# Minibinder mutations against a gamma-glutamylcyclotransferase family protein

The target is a gamma-glutamylcyclotransferase family protein from Chloroflexales.

Target sequence: MRPFFVYGTLKRGQTNYARFLAGHTVSETRAWLSAAALYTAGPYPFLVRAADLVPQNATVFGELIDVHPARYQHILALLDELEDYVPGRADNLYERVELPVQTVDGTRSAWVYVAGAAVEAAIRRGELRLIERGEW

Starting binder: GLIKKRRERKDKKAERLSKELKEVDKAAEEIVKEVTKEKEGKEAFEKAKERLKEYIEKKGFVSGKVFMAVLSEIVAYALERN

Predicted structure:
């Protein structure tokens, strides 16, 4: 089992946490990802790691969500559905990847939904705006 | 644009998925409660899975494939909490 690093609508106090995570978590821990930035075109952020899209010293702030073991596979399937992620599909808006994420107590390997190639291309075309603080 | 259009569909999907999830979880809880009156262990688990599968198929949920992919986990969780 692996925690989820969330940085948008799945954070505590956000709409999709209430819909899908509330009551099914073991913990929610403040966390961050270095050398990453957030972009948006509206009500959802996209996390990017491509060096040309990430300002110097940019950091994304969010939470590590540990889910109950009995709910893990169900939550994983629900979040993939929510993010419209299909393994191997070329036009995913989000890709689910494993990344080392930092907390005050050290680094943890986590699932992260990062911007897919189509979104990165849209950013390069100027269609999304940078979230300067790296926090949604 | 394409990102805006896909974003709008995602918001509608999130709301529908949440609604369907509540219906499925409630059905699983009710099924497990009934099945465990007469069965236990693996027999209860398999019977509850069969009944929940039939329920999902009959309802025709848009997200039905997601629920079918994790059918065992849904039932196991409902059994654990029963």
């Amino acid at each position: 089992m692996r925690p989820f690093f969330v940085y948008g609508t799945l954070k505590r106090g956000q709409t999709n946490y209430a819909r899908f995570l509330a009551g099914h978590t073991v913990s929610e821990t403040r966390a961050w990802l270095s050398a990453a930035a957030l972009y948006t075109a509206g009500p959802y952020p996209f996390l990017v790691r491509a060096a040309d899209l990430v300002p110097q010293n940019a950091t994304v702030f969010g939470e590590l969500i540990d889910v109950h073991p009995a709910r893990y596979q169900h939550i994983l399937a629900l979040l993939d559905e929510l993010e419209d992620y299909v393994p191997g599909r070329a036009d995913n808006l989000y890709e689910r990847v494993e990344l080392p994420v930092q907390t005050v107590d050290g680094t943890r390997s986590a699932w992260v939904y990062v911007a897919g190639a189509a979104v990165e291309a849209a950013i390069r075309r100027g269609e999304l705006r940078l979230i300067e603080r790296g926090e949604w | 644009g394409l990102i805006k259009k896909r974003r709008e569909r995602k918001d509608k999907k999130a709301e529908r998925l949440s609604k369907e999830l509540k219906e499925v979880d409630k059905a699983a809880e009710e099924i497990v409660k009934e099945v465990t009156k007469e069965k236990e262990g693996k027999e209860a688990f398999e019977k509850a899975k069969e009944r929940l599968k039939e329920y999902i198929e009959k309802k025709g949920f848009v997200s039905g494939k997601v629920f079918m992919a994790v059918l065992s986990e849904i039932v196991a969780y409902a059994l654990e909490r029963n």

All structures and binding outcomes here are computational predictions, and none has been measured.

## A14→L and Y77→D

Applied to the starting baseline, A14→L in helix 1 and Y77→D in helix 3 are predicted to impair binding severely. A14 grazes target N16, R19, F20 and L82, where leucine may not fit. Aspartate removes the ring that rests against target H24 and R71. The design cannot be placed reliably, so both explanations are tentative.

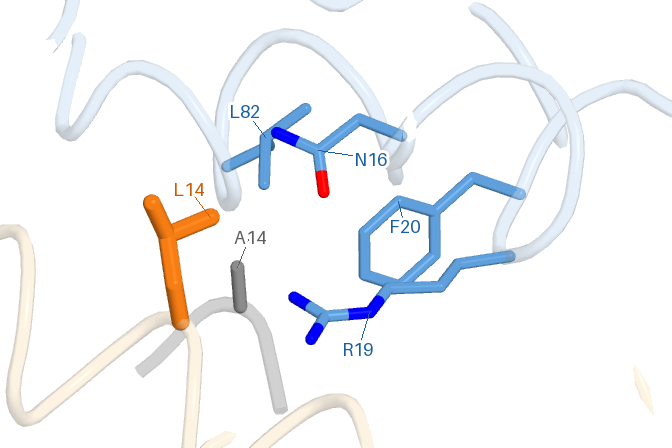
A14→L near target N16, R19, F20 and L82, with the old side chain gray, the new one orange and target residues blue. The close-ups each come from a single predicted structure, whose polar contacts are dashed; the discussion ignores those that don't recur across predictions.

## A14→S and L17→F

With A14→S and L17→F, both in helix 1, predicted affinity falls sharply. L17 sits among target F20, L78, E81 and L82, a largely hydrophobic patch that a rigid ring might crowd. No dependable pose emerges, and the polar serine could also be responsible.

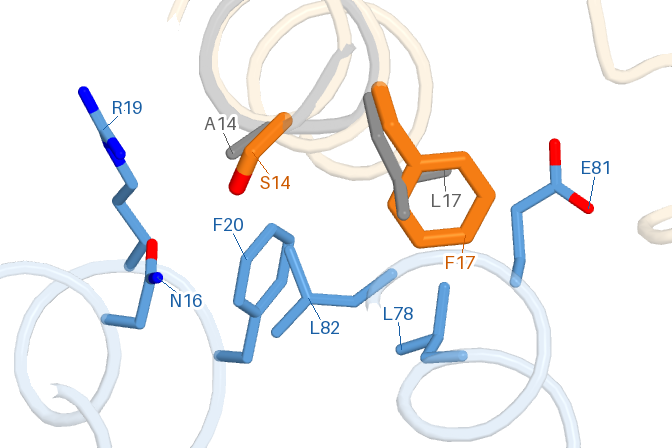
A14→S and L17→F laid onto the baseline pose, beside target N16, R19, F20, L78, E81 and L82.

## A14→Q

A14→Q alone scores far below the baseline. Glutamine packs against target L82, and the binder adds contacts with target A118 and D91, so the contacts do not explain the drop. A long polar side chain may be costly to accommodate where a methyl group fits.

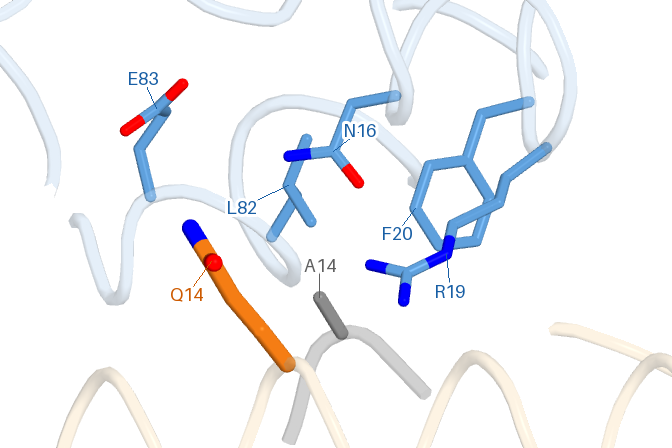
A14→Q among target N16, R19, F20, L82 and E83.

## R7→T and K13→G

The helix 1 pair R7→T and K13→G is predicted to be strongly deleterious. R7 hydrogen-bonds to the backbone of target A41 and lies along G42, P43 and Y44, while K13 bonds to the backbone of target E81 and forms a salt bridge with D84. These interactions vanish and the binder adopts a different pose. Glycine may also destabilize the helix.

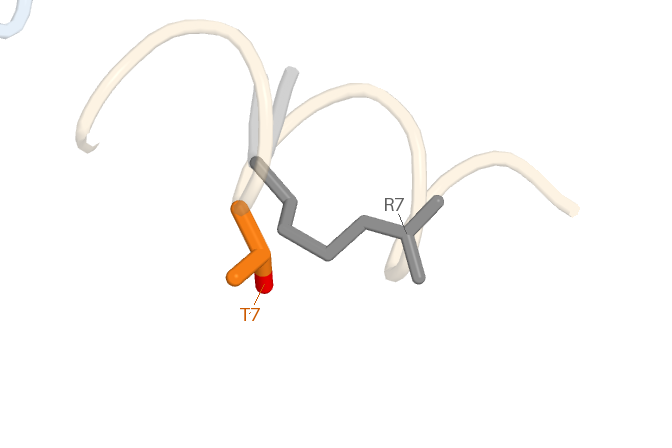
R7→T with the old binder laid onto the new pose, and no target residue near enough to draw.

## K4→E and R7→Y

The design carrying K4→E and R7→Y is predicted to bind better. Tyrosine keeps the hydrogen bond to the backbone of target A41, adds one to that of Y44 and extends the packing to A41 and F46. Elsewhere, binder S63 gains a hydrogen bond to target E81. Position 4 makes no stable contact either way, so tyrosine is the likelier contributor, though it is not tested alone. This design becomes the baseline.

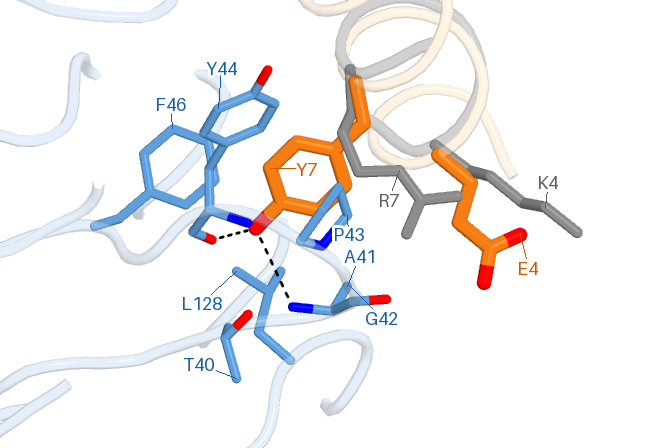
K4→E and R7→Y with the target's T40–Y44 stretch, F46 and L128.

## K13→V and E73→Q

Together, K13→V and the helix 3 mutation E73→Q are predicted to be neutral. Valine gives up the bonds to target E81 and D84. Glutamine only brushes target R71, Q73 and H74, with which glutamate makes hydrogen bonds. These polar contacts appear dispensable in this combination, and the baseline stays.

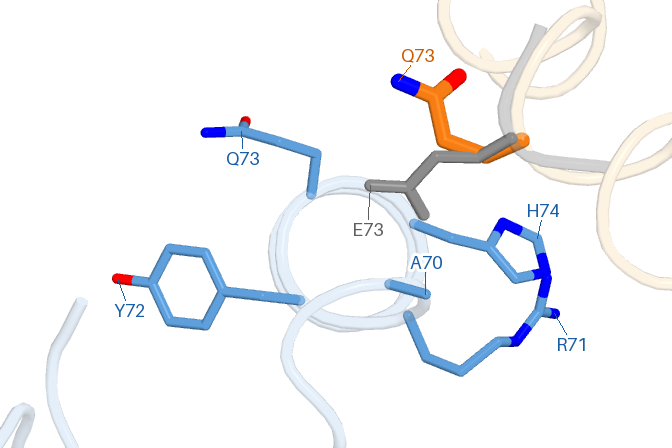
Binder E73→Q beside target residues A70 through H74.

## E15→K and S63→H

Predicted affinity drops steeply with E15→K in helix 1 and S63→H in a loop. Lysine puts a positive charge near target R19, and histidine loses the serine's hydrogen bond to target E81. The pose shifts, taking binder I3 off target V119 and A122. Repulsion is a plausible cause, although the two mutations are not separated.

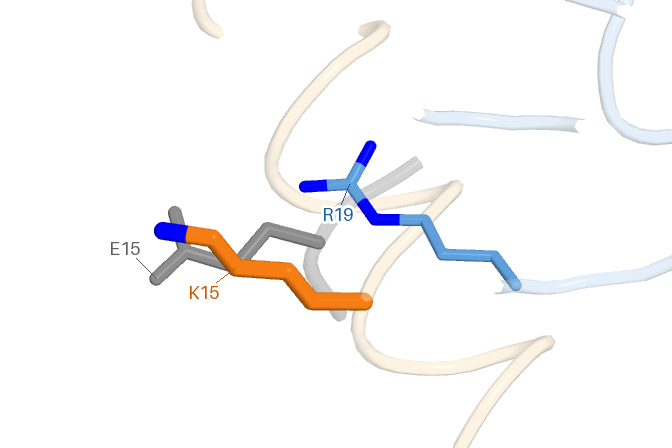
E15→K next to target R19.

## K10→R and I74→L

K10→R in helix 1 with I74→L in helix 3 scores below the baseline. Arginine retains the salt bridge to target E83 but loses lysine's hydrogen bond and packing with target Y94. Leucine touches target H74 as isoleucine does. The more visible change is at position 10, where the broad guanidinium group may fit less well.

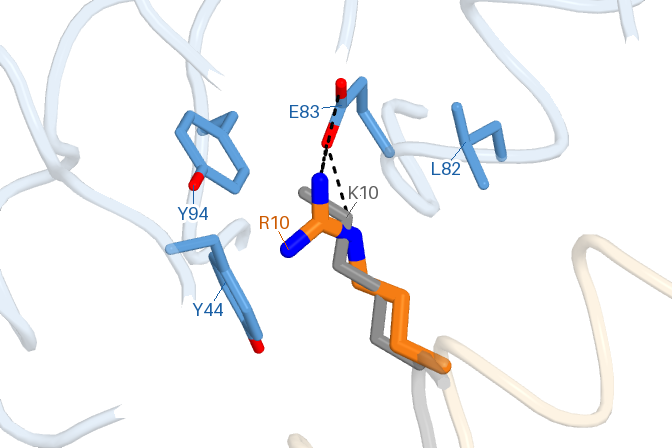
K10→R among target Y44, L82, E83 and Y94.

## K13→I and E15→W

Combining K13→I with E15→W is predicted to impair binding greatly. Isoleucine cannot pair with target D84, and tryptophan replaces an acid near target R19 with a bulky ring. Valine at position 13 is tolerated in an earlier design, which casts suspicion on tryptophan, but there is no reliable pose to check this against.

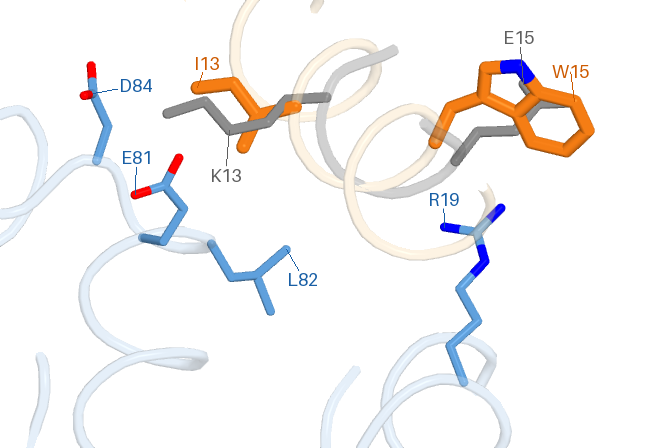
K13→I and E15→W with target R19, E81, L82 and D84.

## R6→V and L17→Y

A binder with R6→V and L17→Y is predicted to bind far worse. Valine still touches target L93 but loses the hydrogen bond to the backbone of D91. Tyrosine keeps target F20 and L78 and bonds to H74, while giving up E81 and L82. The new bond apparently cannot offset the losses at one or both positions.

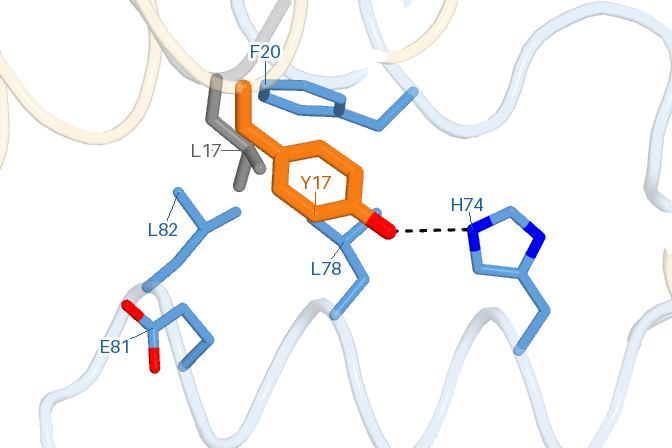
L17→Y among target F20, H74, L78, E81 and L82.

## E73→D

On its own, E73→D is predicted to be deleterious. Glutamate engages target R71, Q73 and H74, whereas aspartate keeps only a hydrogen bond to the H74 backbone. The charge is unchanged, so shorter reach or aspartate's lower helix propensity may be the cause. Either would fit the earlier tolerance of glutamine.

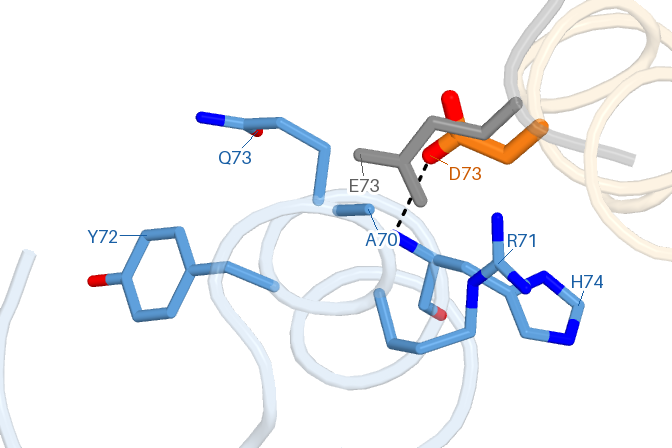
Binder E73→D facing target residues A70 through H74.

## Y7→Q and D11→W

Y7→Q plus D11→W scores about level with the baseline. Glutamine still lies against target P43, Y44 and F46 and bonds to the Y44 backbone. Tryptophan, one turn along helix 1, loses aspartate's hydrogen bond to target Y44 but packs against both Y44 and T15. Gains and losses may cancel, and neither mutation is kept.

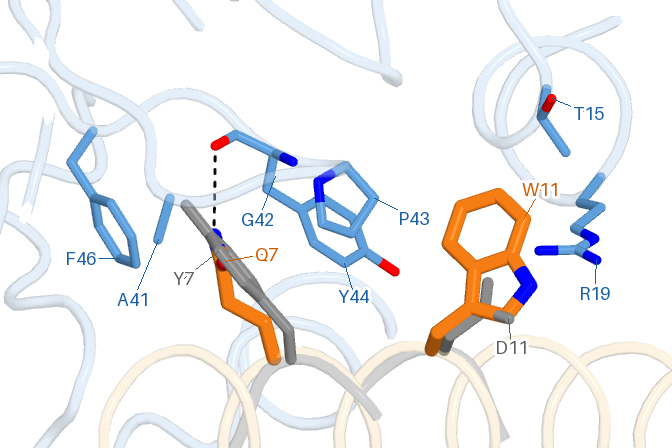
Y7→Q and D11→W near target T15, R19, A41–Y44 and F46.

## A14→F and E73→L

When A14→F accompanies E73→L, predicted affinity falls a long way. The design has no trustworthy pose from which to read contacts. Leucine cannot make glutamate's side-chain hydrogen bonds to the target backbone, and phenylalanine probably overfills the space beside target F20 and L82, consistent with the other replacements of A14.

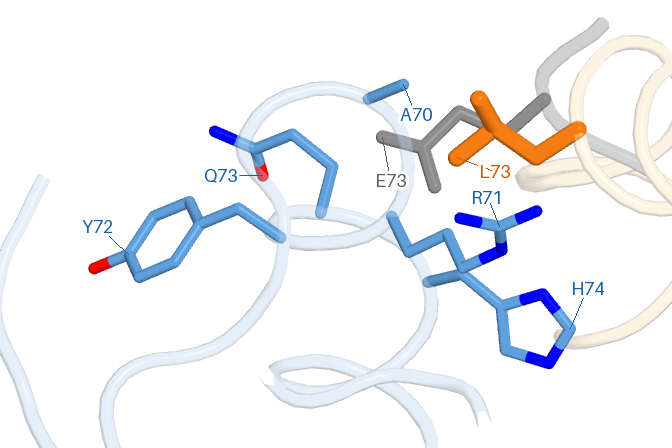
Binder E73→L alongside target residues A70 through H74.

## Y7→M

The single mutation Y7→M is predicted to improve binding. Methionine packs against target A41, G42, Y44 and F46 without tyrosine's hydrogen bonds, and binder K13 gains a salt bridge to target E81. A flexible, nonpolar fit seems to matter more at position 7 than bonding to the target backbone. M7 joins E4 in the new baseline.

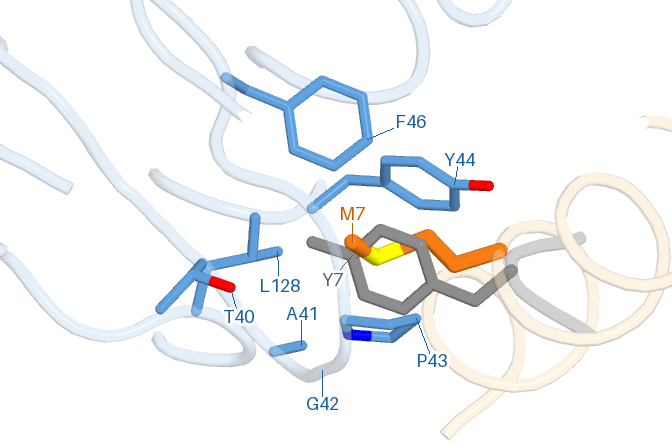
Y7→M with the target's T40–Y44 stretch, F46 and L128.

## E4→D

E4→D leaves predicted affinity essentially unchanged. Both acids only skim target A41, so side-chain length probably matters little at this edge of the interface. The baseline retains E4.

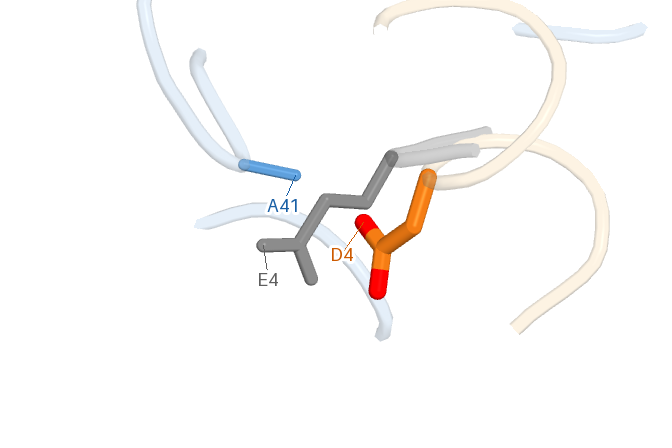
E4→D beside target A41.

## L21→A and E23→A

With L21→A and E23→A in helix 1, predicted affinity rises. A21 preserves leucine's contact with target L78, and position 23 has no stable contact before or after. Binder K10 gains packing with target L82, and binder A14 with target R19. The alanines may let the helix settle differently or stabilize it, but neither can be credited alone. Both are kept.

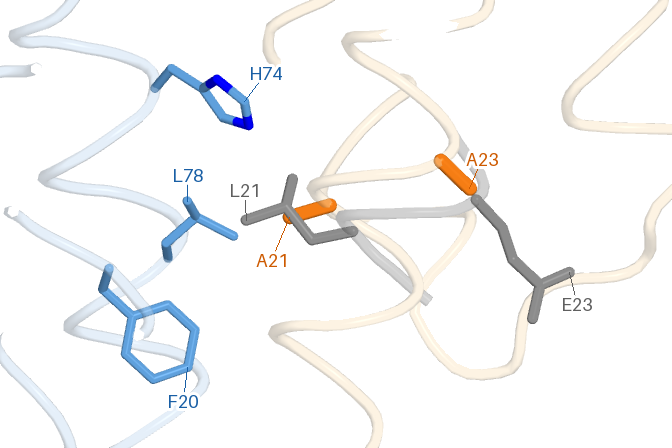
L21→A and E23→A with target F20, H74 and L78.

## K4→E, R7→M, L21→A and E23→A combined

The last design is the best overall. It scores far above the starting binder, and its interface is predicted with confidence.

Final binder: GLIEKRMERKDKKAERLSKEAKAVDKAAEEIVKEVTKEKEGKEAFEKAKERLKEYIEKKGFVSGKVFMAVLSEIVAYALERN

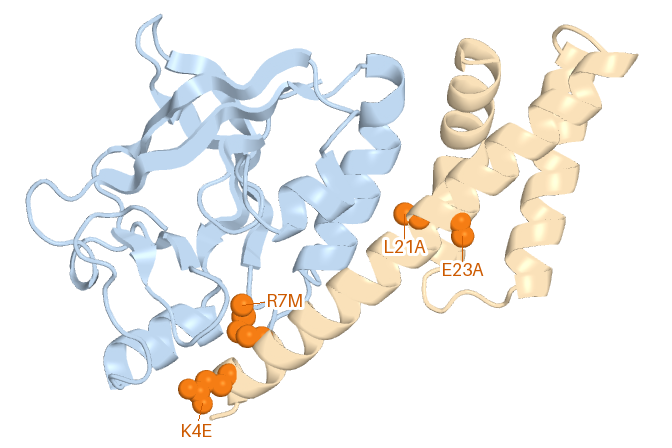
The final complex, with the target pale blue, the binder pale orange and side chains that differ from the start as orange spheres.

## What this target wants from a binder

The predictions favor an interface carried mainly by helix 1. At position 7 they prefer methionine against target Y44 and F46, ahead of tyrosine. They also favor keeping lysine at 10 for target E83, alanine at 14 beside target R19 and F20, and leucine at 17 on target F20, L78 and L82. Binder R6 and K13 pair with target D84, though K13 appears replaceable, and alanine suffices at 21. Helix 3 adds V66, V70, E73, I74 and Y77 along the target's A70–E81 stretch, with glutamate preferred to aspartate at binder position 73.

The clearest mutations to avoid are A14→Q and E73→D, each predicted to be deleterious alone. Paired mutations argue less directly against other replacements of A14, aromatic rings at 17, arginine at 10, lysine or tryptophan at 15 near target R19, and shortening positions 7 and 13 together.